# Fitting a minibinder to a phage gp6-like head-tail connector protein

The target, a phage gp6-like head-tail connector protein from Acinetobacter, or possibly one domain of it: MSDYNITLEKLKQYLSVVHSRDDQFIESLIQVAIEDVQNCIDRRFDDPTTWGNIALVDPSNNIPAPLEAAVKMVVDDLYHNRSTQFDKSLFDNKTFTRLFSPYRKMGV

The starting binder, with 71 residues and three helices: SSPAEEAEIAAIFRELRRRAPELLPTFFRILIANWEHRQALASGDPKDIRRTRRELERLIRRFERELRRAQ

Structure prediction before any mutation:
Amino acid sequence: MSDYNITLEKLKQYLSVVHSRDDQFIESLIQVAIEDVQNCIDRRFDDPTTWGNIALVDPSNNIPAPLEAAVKMVVDDLYHNRSTQFDKSLFDNKTFTRLFSPYRKMGV
Amino acid sequence: SSPAEEAEIAAIFRELRRRAPELLPTFFRILIANWEHRQALASGDPKDIRRTRRELERLIRRFERELRRAQ
């Protein structure tokens, strides 16, 4: 069963994994990642009351693209890093700042 | 969103994962708020546009404060 059409195949393509030795592991990471994203944003995909009474899951069992992308990115992190983040250093925010510049306010 | 924008988002995610993973929860909230704001823009409803813009701006300020604390 693939929750929200976030399938093993989609994740293997995203991760560029062509073998099957990690299939069961990747499937377990999808389940963990779905829970982790929901906890991070304090919302449940399948509970419209957490979305202002809007049904987020469509009739084809899909969620919005940014949420699926977030799950895939978390799976990628868990798959490649296995435990902890190791490289604590200065984050270069230039790409972020440029991407979101219309929504940045200065002062006050 | 465009393929170029999606690539930029993934690049930001990878950098955050390497350098400041504690900012990822707020970053994910920004992605959702940005998507909601774009849905509001497409609908043309002025109340939704203002509401979603304010939330996106709030989260961006939160991210920038968290970034200053992490450095």

The site offers a largely hydrophobic helical face around the target's Ile41, Pro66 and Met73, with acidic Asp77 nearby. It continues through a loop carrying Leu90 and Phe91 to an aromatic stretch of Phe96, Phe100 and Tyr103.

Every structure and outcome here comes from computation, and none from measurement. Each variant is built on the best design so far, the incumbent, and compared with it.

## The helical face and the neighbouring loop

The binder's Glu8 touches the target's Thr95 and pairs with Arg98, while its Phe28 rests against the target's Ile41 and Ala70. Would you keep a variant with E8Y and F28Q, or drop it?

Drop it; predicted binding suffers badly, and no reliable pose emerges. Polar glutamine may be a poor substitute for a ring on a hydrophobic surface, but the two replacements cannot be judged separately.

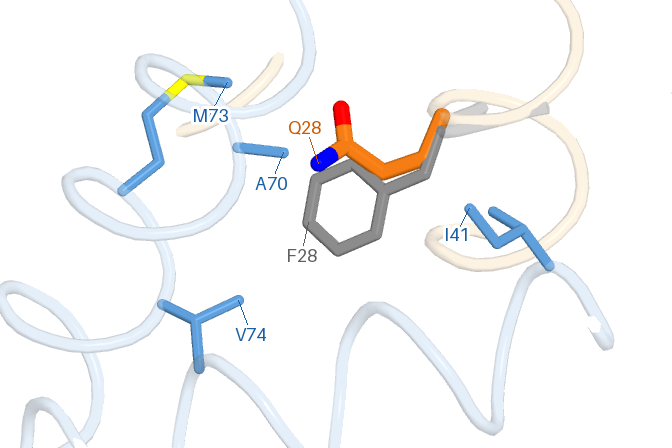
F28Q is laid onto the incumbent's pose, with the old side chain gray, the new one orange, and target residues Ile41, Ala70, Met73 and Val74 blue. Throughout, dashed lines are the polar contacts of just the one model drawn; some don't hold up in repeat predictions, and the text doesn't count them.

The binder's Leu16 leans on the target's Phe91, whereas its Glu22 has no lasting partner. Which direction does predicted binding move with L16F and E22A?

Steeply downward, leaving the binder's placement uncertain. A ring at position 16 might crowd Phe91, though the lost charge at position 22 could also matter.

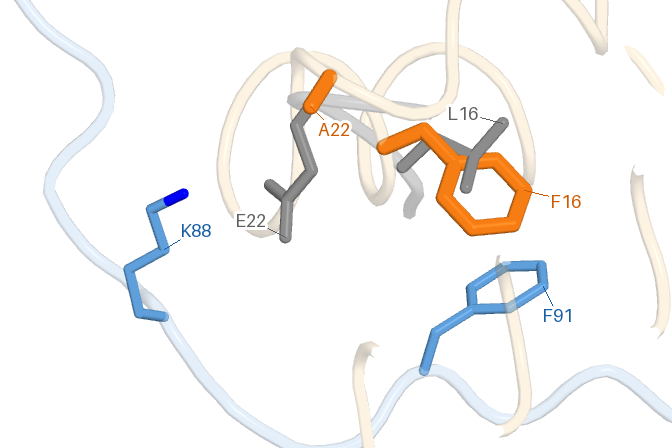
L16F and E22A are laid onto the incumbent's pose beside the target's Lys88 and Phe91.

Pro21, at the start of the binder's second helix, makes no persistent contact with the target. In the computational model, does P21N tighten or loosen the complex?

It loosens the complex greatly, and no trustworthy pose remains. Contacts do not explain this; perhaps proline's rigid backbone sets the turn between the helices.

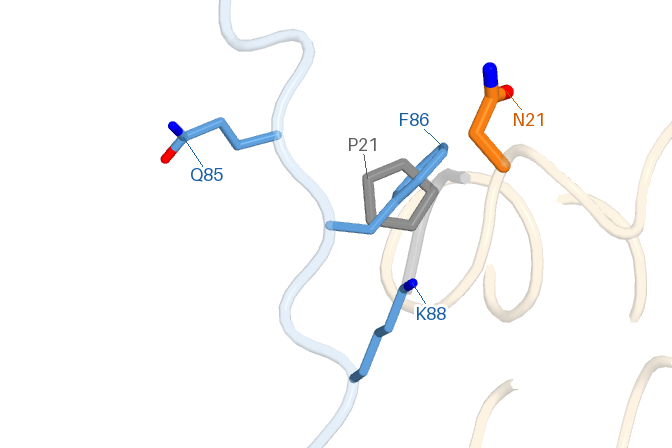
P21N appears with the target's Gln85, Phe86 and Lys88.

## Around the target's Lys105, Pro66 and Ser89

Glu57, in the binder's third helix, lies against the target's Tyr103 and forms a salt bridge with Lys105. Will E57D let the modelled binder engage the target more strongly?

Yes, more strongly in the model, and this variant becomes the incumbent. The shorter Asp57 holds no steady contact, and the binder's Arg53 loses its hydrogen bond to the target's Pro102 backbone, while binder Leu67 gains contact with target Leu90. These changes do not readily explain the gain.

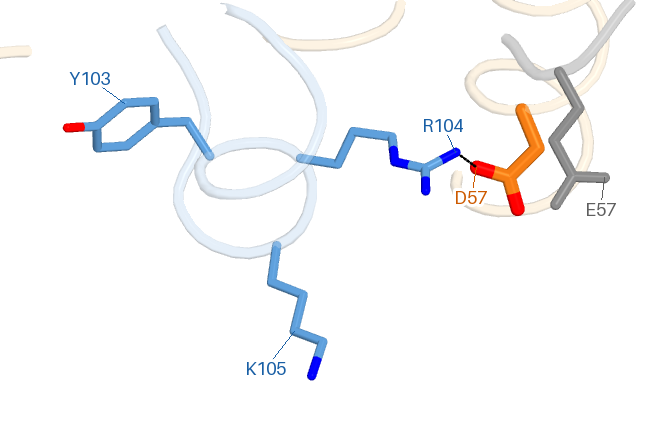
E57D appears with the target's Tyr103, Arg104 and Lys105.

Leu31, in the binder's second helix, only grazes the target's Pro66. Can you tell whether L31M compromises predicted binding?

It doesn't; predicted binding is about the same, so the incumbent stays. Met31 settles against the target's Pro66 and Met73, but contacts with target Phe91, Leu90 and Asp76 disappear elsewhere. Gains and losses may cancel.

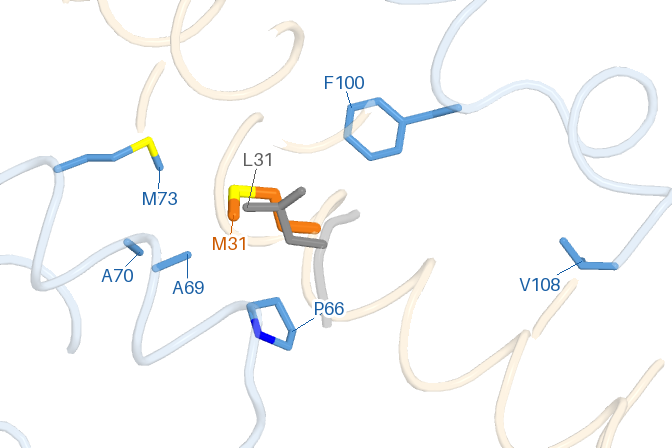
L31M is shown among the target's Pro66, Ala69, Ala70 and Met73.

Arg19 ends the binder's first helix, touching the target's Leu90 and hydrogen-bonding to the backbone of Ser89. Would you keep the R19H variant or drop it?

Drop it; computed binding suffers severely, with no dependable pose. Histidine probably lacks the reach and hydrogen-bonding geometry that arginine brings to this loop.

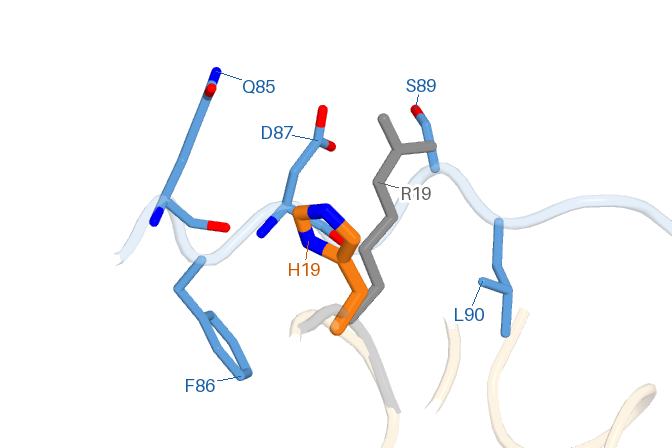
R19H is laid onto the incumbent's pose near the target's Asp87, Ser89 and Leu90.

## The aromatic stretch

Asn34, in the binder's second helix, just brushes the target's Arg104. Which direction does predicted binding move with N34R?

Downward. Arg34 hydrogen-bonds to the target's Leu99 backbone and lies against Phe100, so the added contacts do not explain the loss. Confining a long, charged side chain beside hydrophobic residues may cost more than it returns.

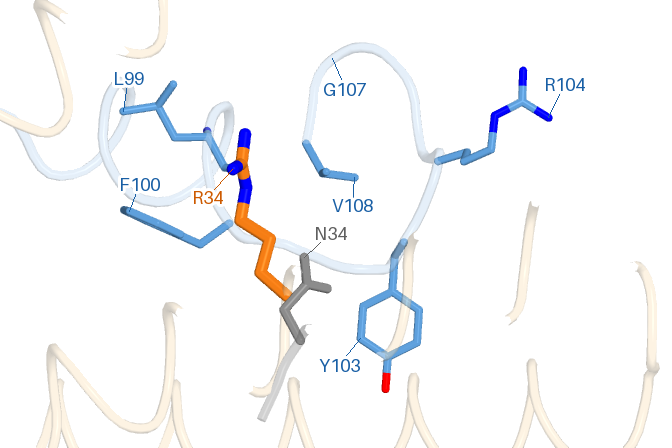
N34R appears with the target's Leu99, Phe100, Tyr103 and Arg104.

Leu67, in the binder's third helix, touches the target's Leu90 and Asn93. In the model, does L67K tighten or loosen the complex?

Neither; the modelled complex holds about as well, and the incumbent stays. Lys67 meets the target's Phe91 and hydrogen-bonds to Asn93. Its carbon chain may stand in for leucine while its tip finds a polar partner.

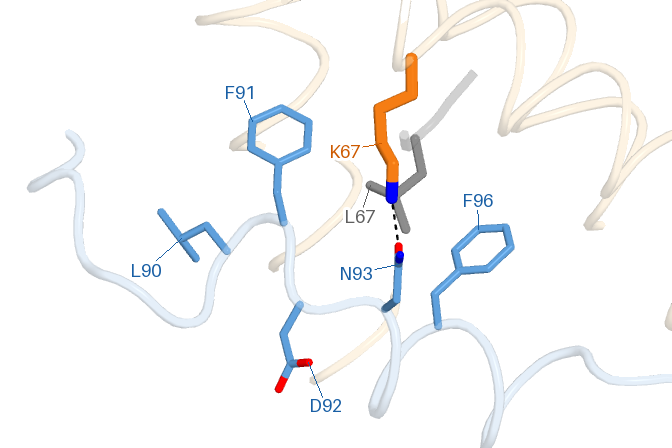
L67K is shown beside the target's Leu90, Phe91 and Asn93.

Return to the binder's Asn34 and its glancing contact with the target's Arg104. Will N34W let the binder engage more strongly?

No, less strongly, according to the prediction. Trp34 lies against the target's Phe100 and Tyr103 and hydrogen-bonds to the latter, but the pose shifts. Taken with N34R, this suggests that bulk here disturbs the wider fit.

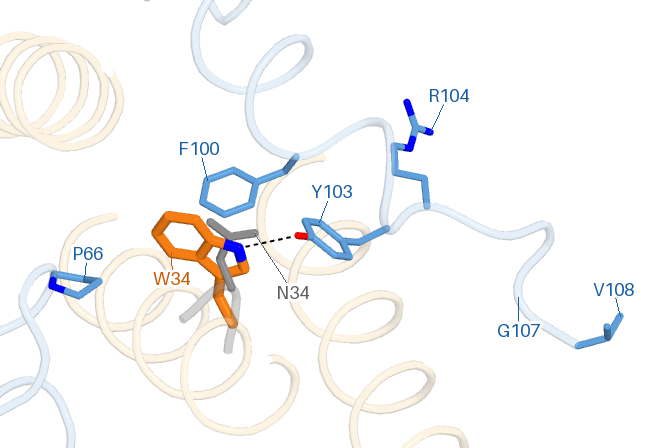
N34W appears with the target's Pro66, Phe100, Tyr103 and Arg104.

## Along the binder's first helix and its neighbours

The binder's Arg17 forms salt bridges with the target's Asp36 and Asp77, and its Glu64 hydrogen-bonds to the target's Thr97. Do R17E and E64D together compromise binding?

Yes, predicted binding is heavily compromised, and no clear pose survives. Glutamate facing two aspartates should be repelled, although the shortening at position 64 may contribute.

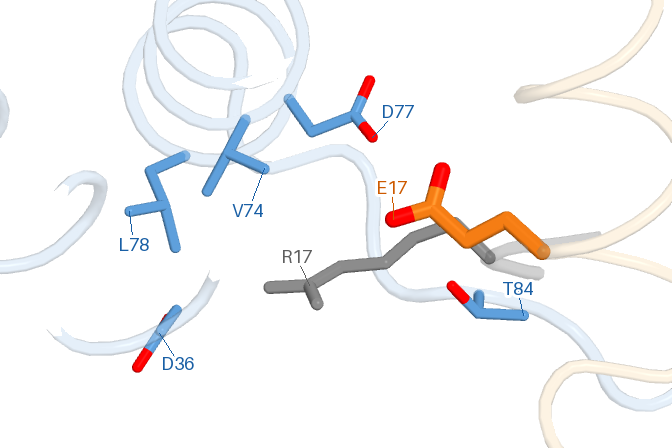
R17E is shown with the target's Asp36, Val74, Asp77 and Leu78.

The binder's Glu8 now rests on the target's Leu99, while its Asn34 still skims the target's Arg104. Would you keep a variant combining E8V and N34W?

Drop it; predicted binding suffers greatly, and the pose is unresolved. N34W alone does less damage, so E8V seems to add harm in this pairing, perhaps because valine is poorly suited to helices.

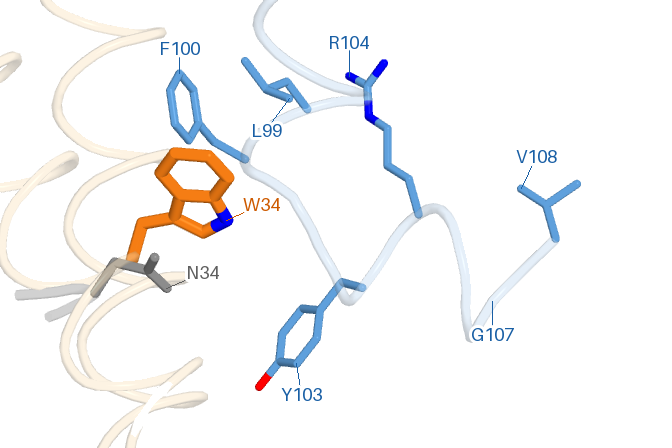
N34W is shown near the target's Leu99, Phe100, Tyr103 and Arg104.

The binder's Ile9 and Leu31 make only faint contact with the target's Met73 and Pro66, respectively. Which direction does predicted binding move with I9N and L31M?

Upward, and both replacements join the incumbent. Asn9 hydrogen-bonds to the target's Tyr103, and Met31 covers the target's Pro66 and Met73. The pose shifts: the binder's Ile12 and Leu16 leave target Phe91 for Phe100 and Phe96, respectively. Since L31M alone changes little, Asn9 probably makes the difference, by itself or in cooperation with methionine.

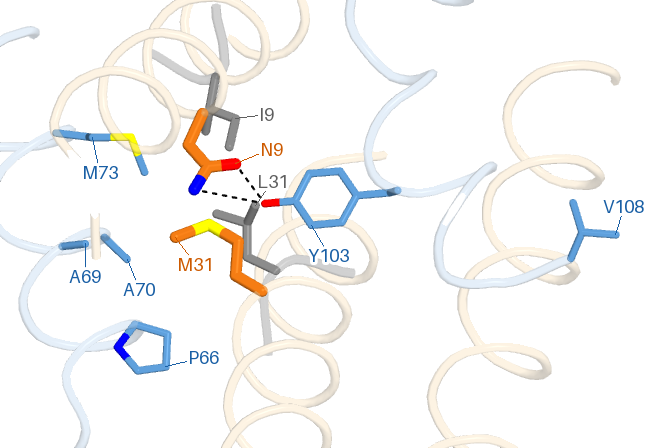
L31M and I9N appear with the target's Pro66, Met73 and Tyr103.

The binder's Phe13 sits against the target's Met73, Val74 and Asp77; its Arg62, in the third helix, has no regular partner. In the model, do F13Y and R62K tighten or loosen the complex?

They loosen it greatly. Tyr13 keeps the same neighbours and Lys62 remains unengaged, so the contacts offer little explanation. Burying tyrosine's hydroxyl might be costly, but neither replacement is tested alone.

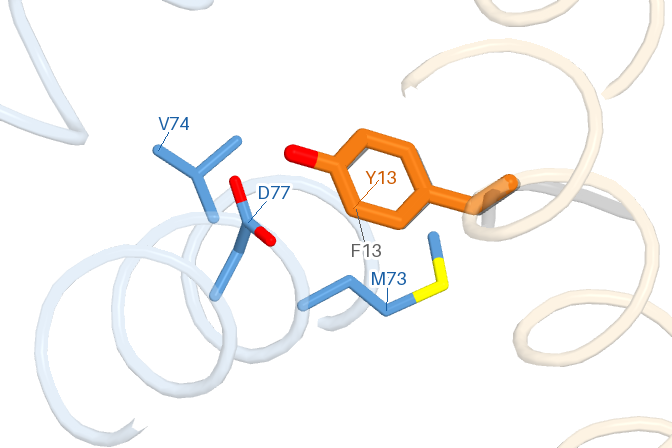
F13Y is shown against the target's Met73, Val74 and Asp77.

Ala11, midway along the binder's first helix, scarcely reaches the target's Leu99. Will A11P let the binder engage more strongly?

No, it is predicted to engage far less strongly. Pro11 makes no lasting contact. Proline lacks the backbone hydrogen needed within a helix, so it likely distorts the segment carrying the binder's Asn9, Ile12 and Phe13.

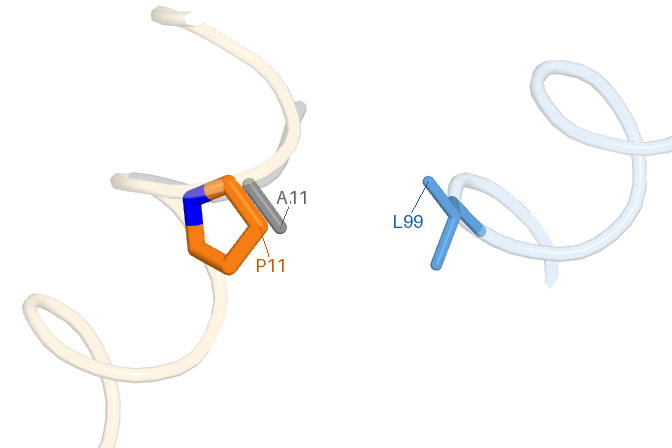
A11P appears beside the target's Leu99.

## The edges of the site

In the present pose, the binder's Glu8 grazes the target's Pro102. Its Arg19 hydrogen-bonds to the target's Leu90 backbone and lies along Phe91 and Phe96. Do E8W and R19F compromise binding?

Yes, predicted binding is compromised. Trp8 rests on the target's Pro102, and Phe19 on its Leu90 and Phe91, but the backbone hydrogen bond is gone. That loss is a plausible cause, consistent with R19H, though tryptophan may share the blame.

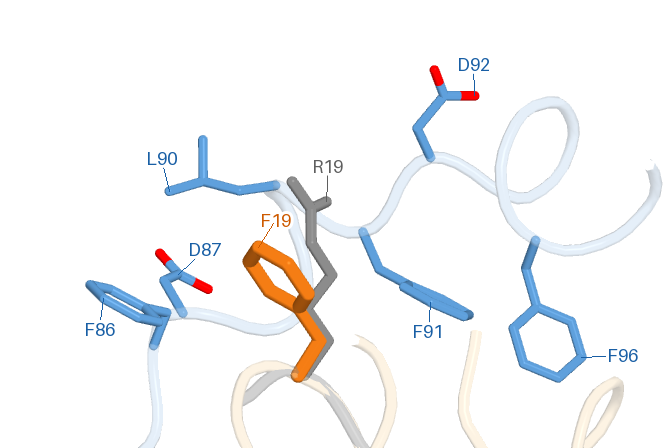
R19F is shown with the target's Phe86, Leu90, Phe91 and Phe96.

Arg29, in the binder's second helix, hydrogen-bonds to the backbone of the target's Ile41 and sits near its Arg43. Would you keep the R29F variant or drop it?

Keep it; predicted binding improves, making it the incumbent. Phe29 lies against both target residues. Removing repulsion between two arginines and adding a ring's packing surface probably outweighs the lost hydrogen bond.

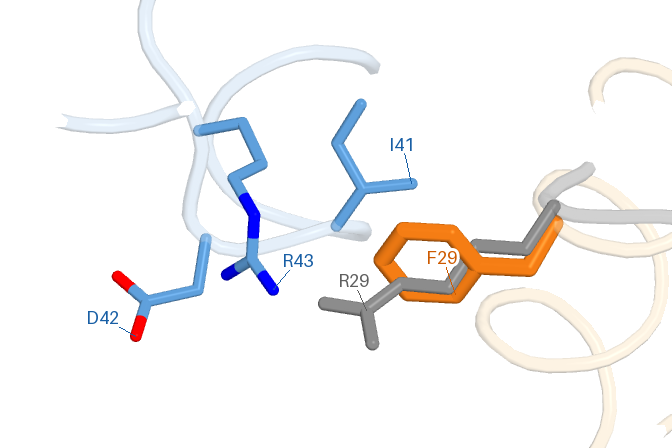
R29F appears with the target's Ile41, Asp42 and Arg43.

## The whole interface

The best design carries I9N, R29F, L31M and E57D. It is predicted to bind far better than the starting binder, with a confidently modelled interface.

Its sequence: SSPAEEAENAAIFRELRRRAPELLPTFFFIMIANWEHRQALASGDPKDIRRTRRELDRLIRRFERELRRAQ

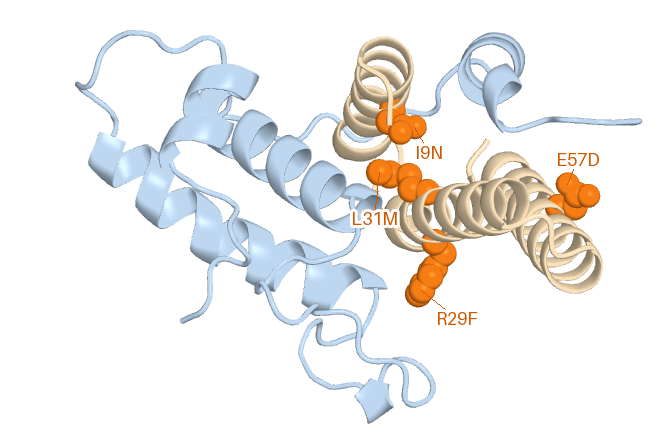
The final complex shows the target in pale blue and the binder in pale orange, with side chains that differ from the start as orange spheres.

What does this target want? The predictions favor hydrophobic side chains at binder positions 13, 28, 29, 31, 32 and 35, covering the helical face. The binder's Ile12, Leu16, Phe27, Ile30, Ile60 and Phe63 cover the aromatic stretch. Most of these assignments rest on modelled contacts rather than single replacements.

Around that core, they favor well-placed polar groups on the binder: Asn9 for the target's Tyr103, Arg17 for its Asp36 and Asp77, and Arg19 for its loop around Ser89. Binder position 57 does better with aspartate than glutamate, position 21 with proline than asparagine, and position 67 tolerates lysine.

They disfavor bulk at position 34, proline within the first helix and, probably, like charges facing each other. Added contacts alone are a poor guide, since several variants gain them without any rise in predicted binding.